Side-chain swaps in a nanobody against a Spirochaetota glutaredoxin

Target glutaredoxin: MWGKKTKQPQGSPLESIPFTTVEGHQATQPLTVFALSTCGFCRRAITFLNDSGVAYRYVYMDKLDKPSQDAVRAYVKQTFHTMLSYPFLCIGEDDYLTGFIRASWEKELGNG

Starting nanobody: EVQLVESGGGLVQAGGSLRLSCVASGIDISDYRLAWYRQPPGNERDWVATIGRYTINYADSVKGRFTVSRDNAKNTLYLQMNSLEPEDTATYYCWDHRHGIWGQGTLVTVSS

Predicted complex (target, then binder):
């Protein structure tokens, strides 16, 4: 009999991306930030997350090679049906926030 | 245990409107990313719209004509379809990304 294969994501499409991992308390979903190293709002978003004590990971898109940049853009389009804009917060694969609006980011961390 | 049940499909004339419903059980839809897909006869499933906690996204072909919404009290996802065209004829499915669960579908036929 032909064995059935579970259609689950095997490995991460972001597996090769050199994320910086920030330790902290676990959020309800894994948090990932795509940022630009030259972006003031990105710095404010990262400072906010650091101050909150939450565990998350981030990467500066402008520091990635072209194939990695393309992989991230494809992932965001496929997963969230949107184009990447900065800062971009992935809330697992359930949703995203883009642009640093403090009230919105506070609500996500406080509400779970 | 997670189930999605679509309803509200039917025959409608071009230019008309329909509202589809997707009743969820086993999840709280306010916390999950849900989507509408459609499968035209003899074709592959196409993405239509996605609603998350913070974001809503539409396929270009339906933008401005279709509106996705939810009623958390009834645990129900809606798709309001206006200005219907014959090319909107399809079986419409709701989709739960996290669990990989499809509903059984509801048929929409748009006649000229």
């Amino acid at each position: 009999m032909w064995g059935k294969k579970t259609k689950q994501p095997q490995g991460s499409p972001l597996e090769s991306i050199p994320f910086t991992t920030v330790e902290g308390h676990q959020a309800t979903q894994p948090l990932t930030v795509f940022a630009l190293s030259t972006c003031g709002f990105c710095r404010r978003a990262i400072t906010f997350l650091n101050d909150s004590g939450v565990a998350y990971r981030y990467v500066y898109m402008d520091k990635l090679d072209k194939p990695s940049q393309d992989a991230v853009r494809a992932y965001v389009k496929q997963t969230f049906h949107t184009m990447l804009s900065y800062p971009f917060l992935c809330i697992g694969e359930d949703d995203y926030l883009t642009g640093f609006i403090r009230a919105s980011w506070e609500k996500e961390l406080g509400n779970g | 245990e997670v189930q999605l049940v679509e309803s509200g499909g039917g025959l409608v004339q071009a230019g008309g409107s329909l509202r589809l419903s997707c009743v969820a059980s086993g999840i709280d839809i306010s916390d999950y990313r849900l989507a509408w897909y459609r499968q035209p006869p003899g074709n592959e499933r196409d993405w239509v719209a996605t609603i998350g906690r913070y974001t809503i996204n539409y396929a270009d072909s339906v933008k401005g004509r279709f509106t996705v919404s939810r009623d958390n009290a009834k645990n129900t996802l809606y798709l309001q379809m206006n200005s219907l065209e014959p090319e909107d004829t399809a079986t419409y499915y709701c989709w739960d990304h996290r669990h990989g669960i499809w509903g059984q579908g509801t048929l929409v036929t748009v006649s000229s």

The target site combines a strand bearing Asp94, Asp95, Tyr96 and Leu97 with nearby Phe80, His81, Ile91, Glu93 and Glu108. Numbering runs sequentially along each chain, without an antibody scheme. Each round alters the parent sequence, the best design so far, and swapped residues always belong to the nanobody. All structures and binding outcomes here are computed, not measured.

Round 1. Problem: Asn57 in CDR2 grazes target Phe80, His81, Thr82 and Tyr96. What does N57D do? Solution: It is predicted to destabilize the complex, and no reliable pose emerges. A negative charge may suit this acidic site poorly.

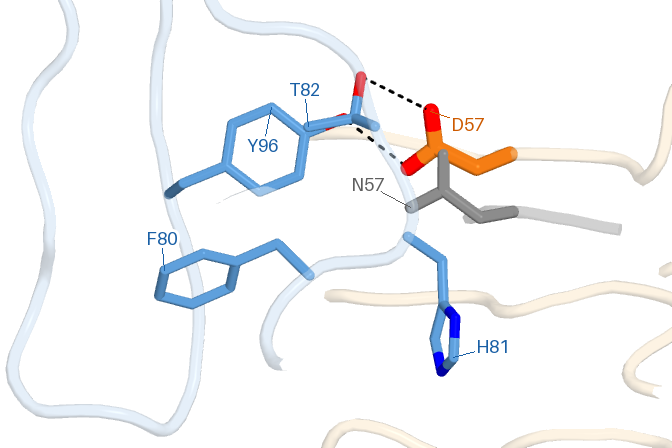
N57D, with the old side chain gray, the new one orange, and target Phe80, His81, Thr82 and Tyr96 blue. These views use one predicted model apiece and draw its polar contacts as dashes; the text goes by what most predictions agree on, which may be fewer bonds.

Round 2. Problem: Thr55 hydrogen-bonds to target Asp95 and rests against Tyr96, while His97 bonds to target Glu93. What follows from T55L and H97R? Solution: The pair is predicted to destabilize the complex. Docking becomes uncertain, possibly because either bond is lost.

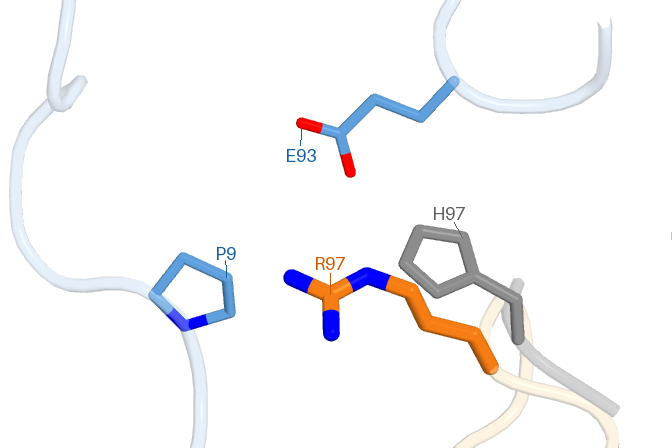
H97R overlaid on the parent pose, near target Pro9 and Glu93.

Round 3. Problem: Asn57 sits loosely beside target His81 and Tyr96. How does N57H fare? Solution: Destabilization is predicted, with no dependable pose. The ring may fit poorly, though such light contacts explain little.

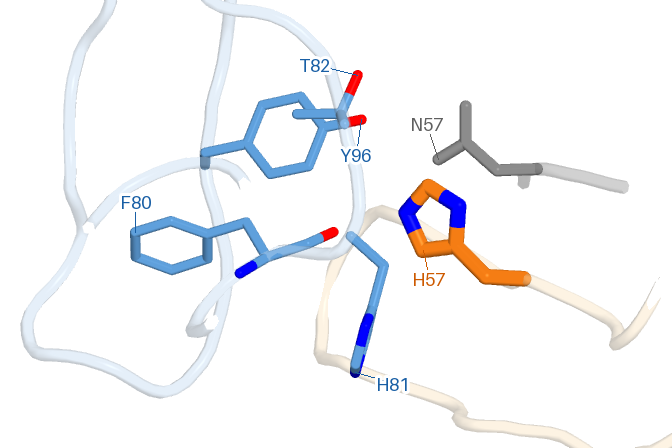
N57H beside target Phe80, His81 and Tyr96.

Round 4. Problem: Arg33 forms a salt bridge with target Asp95, Gly52 skims that residue, and Tyr54 lies against target Ile91 and Leu97. What about R33H, G52Q and Y54H? Solution: Together they are predicted to destabilize the complex. No clear pose remains, perhaps because three neighbors of target Asp95 change at once.

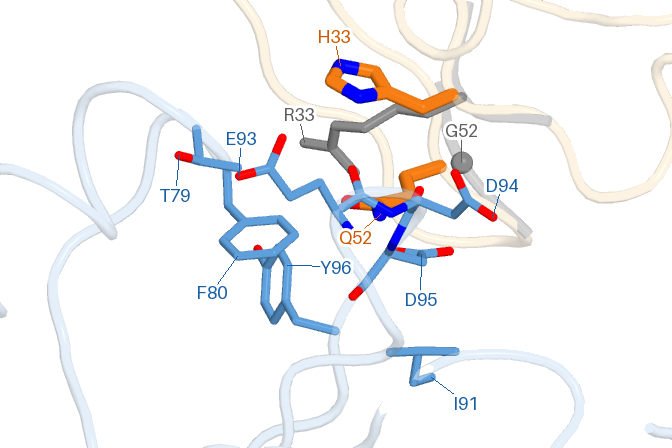
R33H and G52Q overlaid on the parent pose, near target Phe80, Asp94 and Asp95.

Round 5. Problem: Arg33 and Arg98 pair with target Asp95 and Asp94, respectively. What do R33Q and R98L do? Solution: They are predicted to destabilize the complex, leaving its geometry unresolved. Lost charge pairing is plausible, but neither swap is isolated.

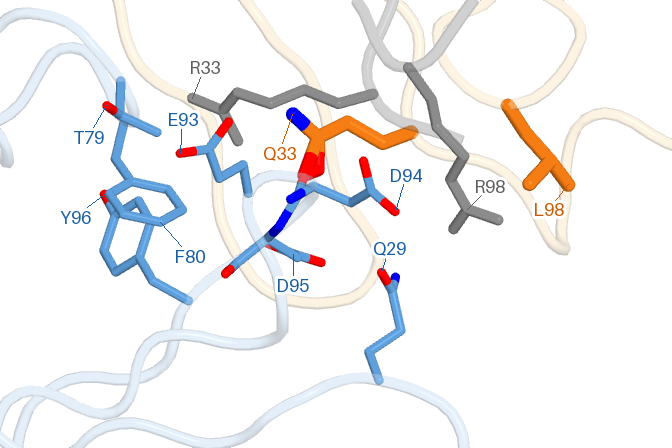
R33Q and R98L near target Phe80, Asp94 and Asp95.

Round 6. Problem: Asp31 only brushes target Asp94, as Thr50 does target His81. What comes of D31G and T50M? Solution: They are predicted to stabilize the complex greatly, and both enter the parent sequence. Met50 nestles against target Phe80 and His81. The pose shifts, and Arg33 trades target Phe80 and Asp95 for hydrogen bonds to the Thr79 and Glu93 backbones. Methionine covering aromatic rings and the removal of an acid near target Asp94 could both contribute.

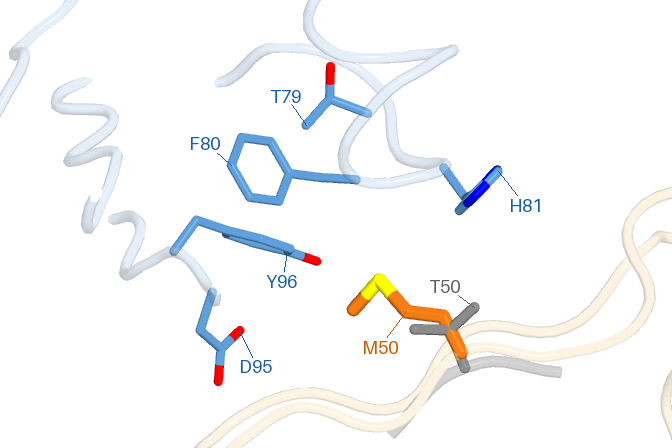
T50M beside target Phe80 and His81.

Round 7. Problem: Arg53 forms a salt bridge with target Glu108, while Tyr54 hydrogen-bonds to it and covers target Ile91 and Leu97. How do R53I and Y54T fare? Solution: Strong destabilization is predicted, without a trustworthy pose. The shorter side chains probably surrender both polar contacts and nonpolar packing.

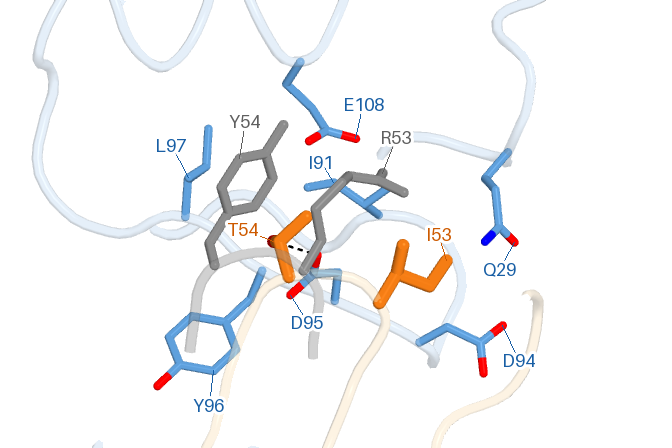
R53I and Y54T near target Ile91, Leu97 and Glu108.

Round 8. Problem: Arg33 bonds to the target backbone, Tyr54 covers target Leu97, and Asn57 now hydrogen-bonds to target Tyr96 and the Phe80 backbone. What about R33Q, Y54R and N57S? Solution: The trio is predicted to destabilize the complex sharply. Placement is uncertain, and disrupted CDR2 contacts are one possible cause.

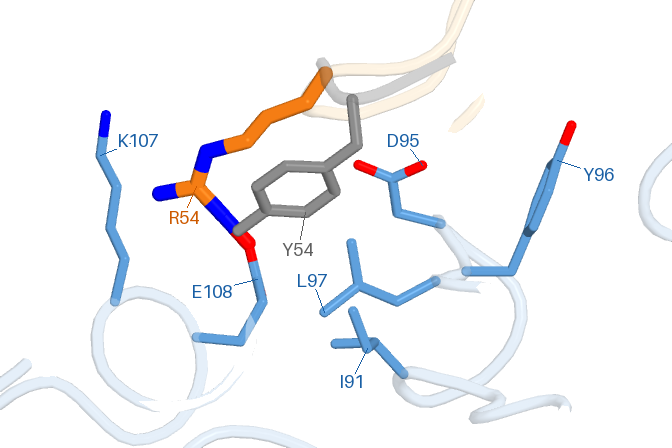
Y54R near target Ile91, Leu97 and Glu108.

Round 9. Problem: Tyr54 contacts target Ile91, Asp95, Leu97 and Glu108. What does Y54R do alone? Solution: This swap is predicted to destabilize the complex greatly, with no convincing pose. Despite the nearby acids, this spot seems to favor an aromatic ring over a flexible positive side chain.

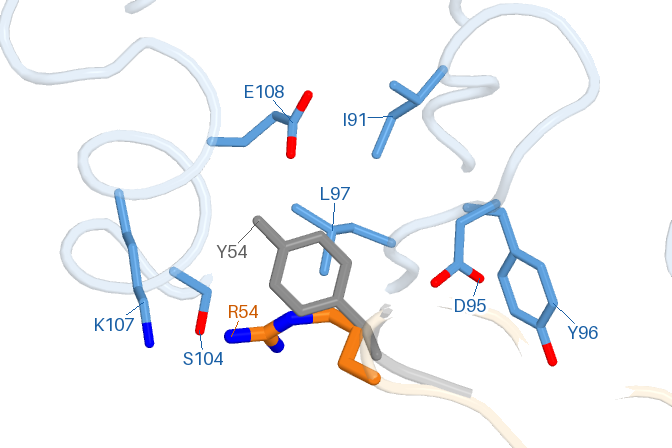
Y54R overlaid on the parent pose, near target Ile91, Leu97 and Glu108.

Round 10. Problem: Tyr54 hydrogen-bonds to target Glu108, and Asn57 to target Phe80 and Tyr96. What follows from Y54M and N57R? Solution: The prediction is a much less stable complex of uncertain geometry. Methionine lacks tyrosine's ring and hydroxyl, and arginine may be too long to replace asparagine.

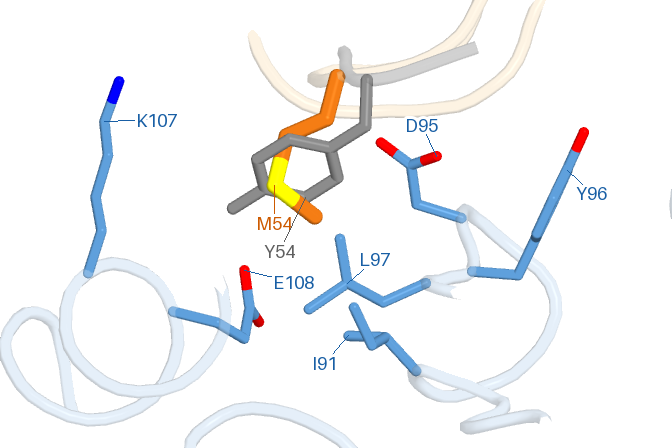
Y54M near target Ile91, Leu97 and Glu108.

Round 11. Problem: Gly52 scarcely reaches target Asp94 and Asp95. What does G52A do? Solution: It is predicted to stabilize the complex and joins the parent sequence. Ala52 presses against target Asp95. As the pose adjusts, Thr55 loses some contact with that residue, and His97 trades a hydrogen bond to target Glu93 for one to Asp94. The added methyl probably fills a small gap.

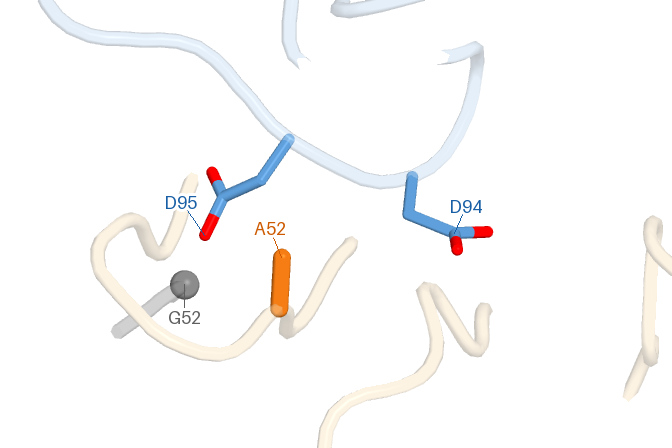
G52A beside target Asp94 and Asp95.

Round 12. Problem: Trp95 and His99 in CDR3 make no lasting target contact. What about W95Y and H99R? Solution: Predicted stability is essentially unchanged, so neither is kept. The pose shifts and Arg33 gains a bond to target His81, but neither new residue engages the target, which may explain the tolerance.

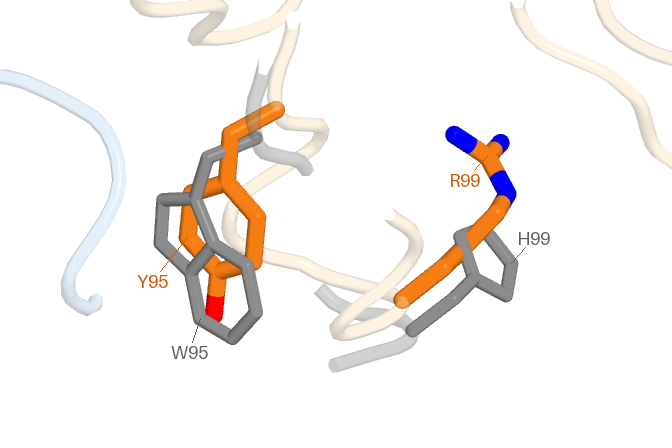
W95Y and H99R, with no target residue close enough to draw.

Round 13. Problem: Met50 meets target Phe80 and His81, Tyr54 covers target Leu97, and His97 bonds to target Glu93 and Asp94. How do M50I, Y54R and H97R fare? Solution: They are predicted to destabilize the complex severely, and no reliable pose forms. Given round 9, Y54R could suffice.

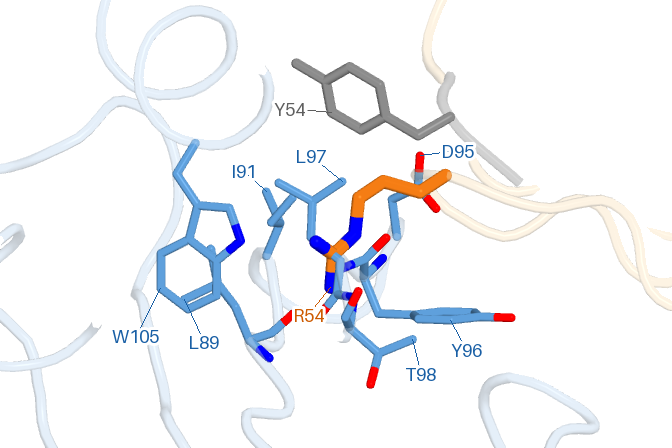
Y54R overlaid on the parent pose, near target Ile91, Leu97 and Trp105.

Round 14. Problem: Asn57 bonds to target Phe80 and Tyr96 and leans on His81, while Gly100 grazes target Lys5. What do N57H and G100S do? Solution: A large destabilization is predicted, with docking unresolved. Histidine is the likelier cause, judging from round 3.

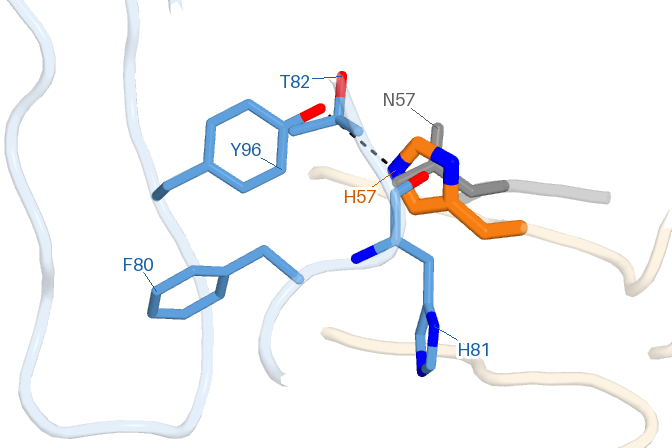
N57H beside target Phe80, His81 and Tyr96.

Round 15. Problem: Arg33 bonds to target Thr79 and Glu93, Thr55 to target Asp95, and Asn57 to target Phe80 and Tyr96. What comes of R33Q, T55S and N57S? Solution: They are predicted to destabilize the complex greatly. Gln33 and Ser55 preserve those bonds, but Ser57 bonds only to the target His81 backbone, and Met50 leaves target Phe80. This suggests that serine is too short at position 57.

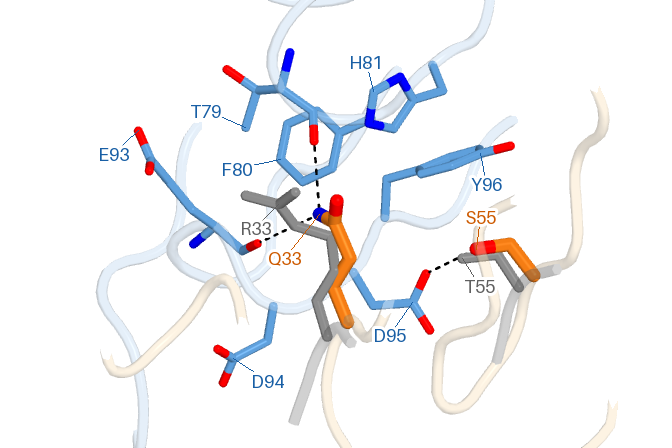
R33Q and T55S near target Thr79, Glu93, Asp95 and Tyr96.

Round 16. Problem: Arg33 bonds to the backbones of target Thr79 and Glu93 and rests on Asp94. What does R33Q do alone? Solution: It is predicted to leave stability about the same, and the parent sequence stands. Glutamine retains these contacts, so hydrogen bonding seems to matter more than charge in this pose.

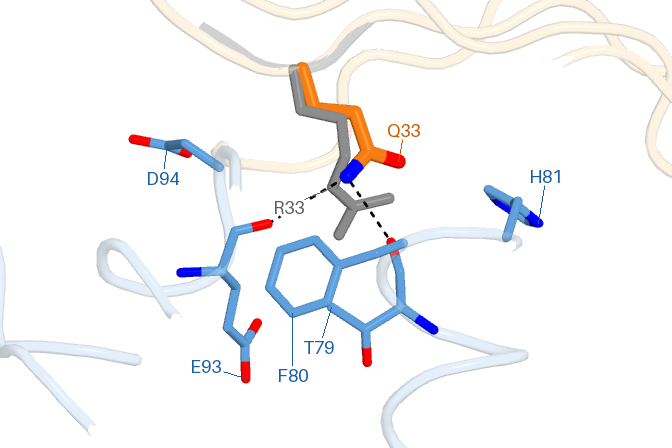
R33Q near target Thr79, Glu93 and Asp94.

Round 17. Problem: Thr55 bonds to target Asp95, Asn57 to target Phe80 and Tyr96, and His97 to target Glu93 and Asp94. What about T55S, N57L and H97W? Solution: The set is predicted to destabilize the complex strongly, leaving no clear pose. Leucine cannot make asparagine's side-chain bonds, though the other swaps may contribute.

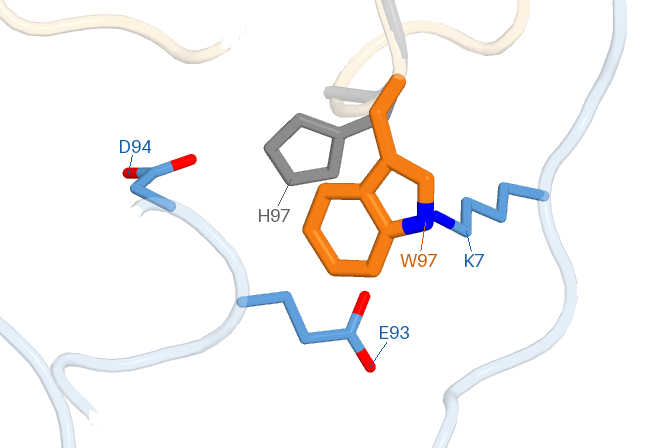
H97W overlaid on the parent pose, near target Lys7, Glu93 and Asp94.

Round 18. Problem: Asp28 has no steady target partner, Tyr32 rests on target Asp94, and Gly100 brushes target Lys5. How do D28T, Y32R and G100K fare? Solution: They are predicted to stabilize the complex, and all are kept. None holds a lasting target contact, and His97 loses interactions as the pose shifts, so contacts do not explain the gain. Added positive charge might attract the acidic site from a distance.

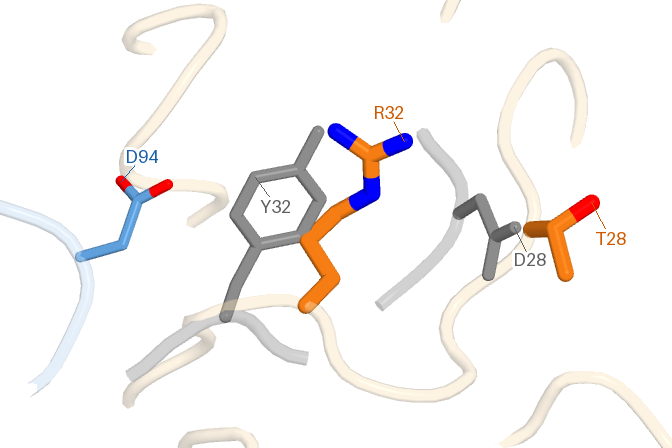
Y32R and D28T, with target Asp94.

The best design carries D28T, D31G, Y32R, T50M, G52A and G100K. Its interface is confidently modelled, and its complex is predicted to be far more stable than the starting one.

Final nanobody: EVQLVESGGGLVQAGGSLRLSCVASGITISGRRLAWYRQPPGNERDWVAMIARYTINYADSVKGRFTVSRDNAKNTLYLQMNSLEPEDTATYYCWDHRHKIWGQGTLVTVSS

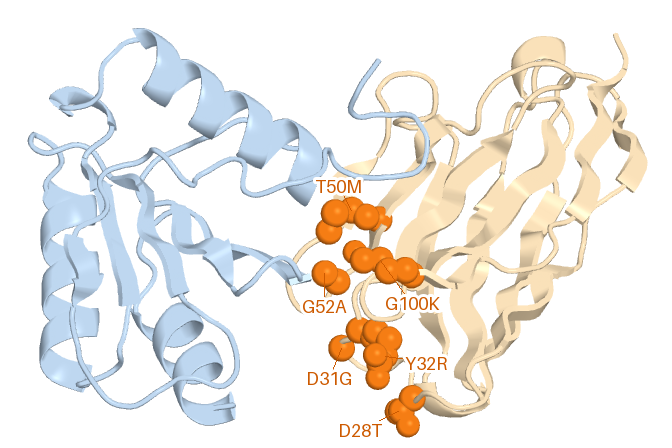
The final complex, with the target pale blue, the nanobody pale orange and changed side chains as orange spheres.

The predictions favor an interface carried by CDR2. Tyr54 supplies a ring against target Ile91 and Leu97, plus hydrogen bonds to Glu108 and Asn111. Asn57 supplies a compact, neutral amide linking target Tyr96 and the Phe80 backbone. Position 52 prefers alanine to glycine, and Thr55 offers target Asp95 a hydroxyl. A flexible, nonpolar Met50 and a more positive surface also appear useful, although neither was tested alone.

Outside CDR2, Trp47 meets target His81, Arg98 pairs with target Asp94, and position 33 accepts arginine or glutamine as a donor to the target backbone. The predictions argue against replacing Tyr54 or Asn57, and against trading a well-packed ring for arginine simply because target acids lie nearby.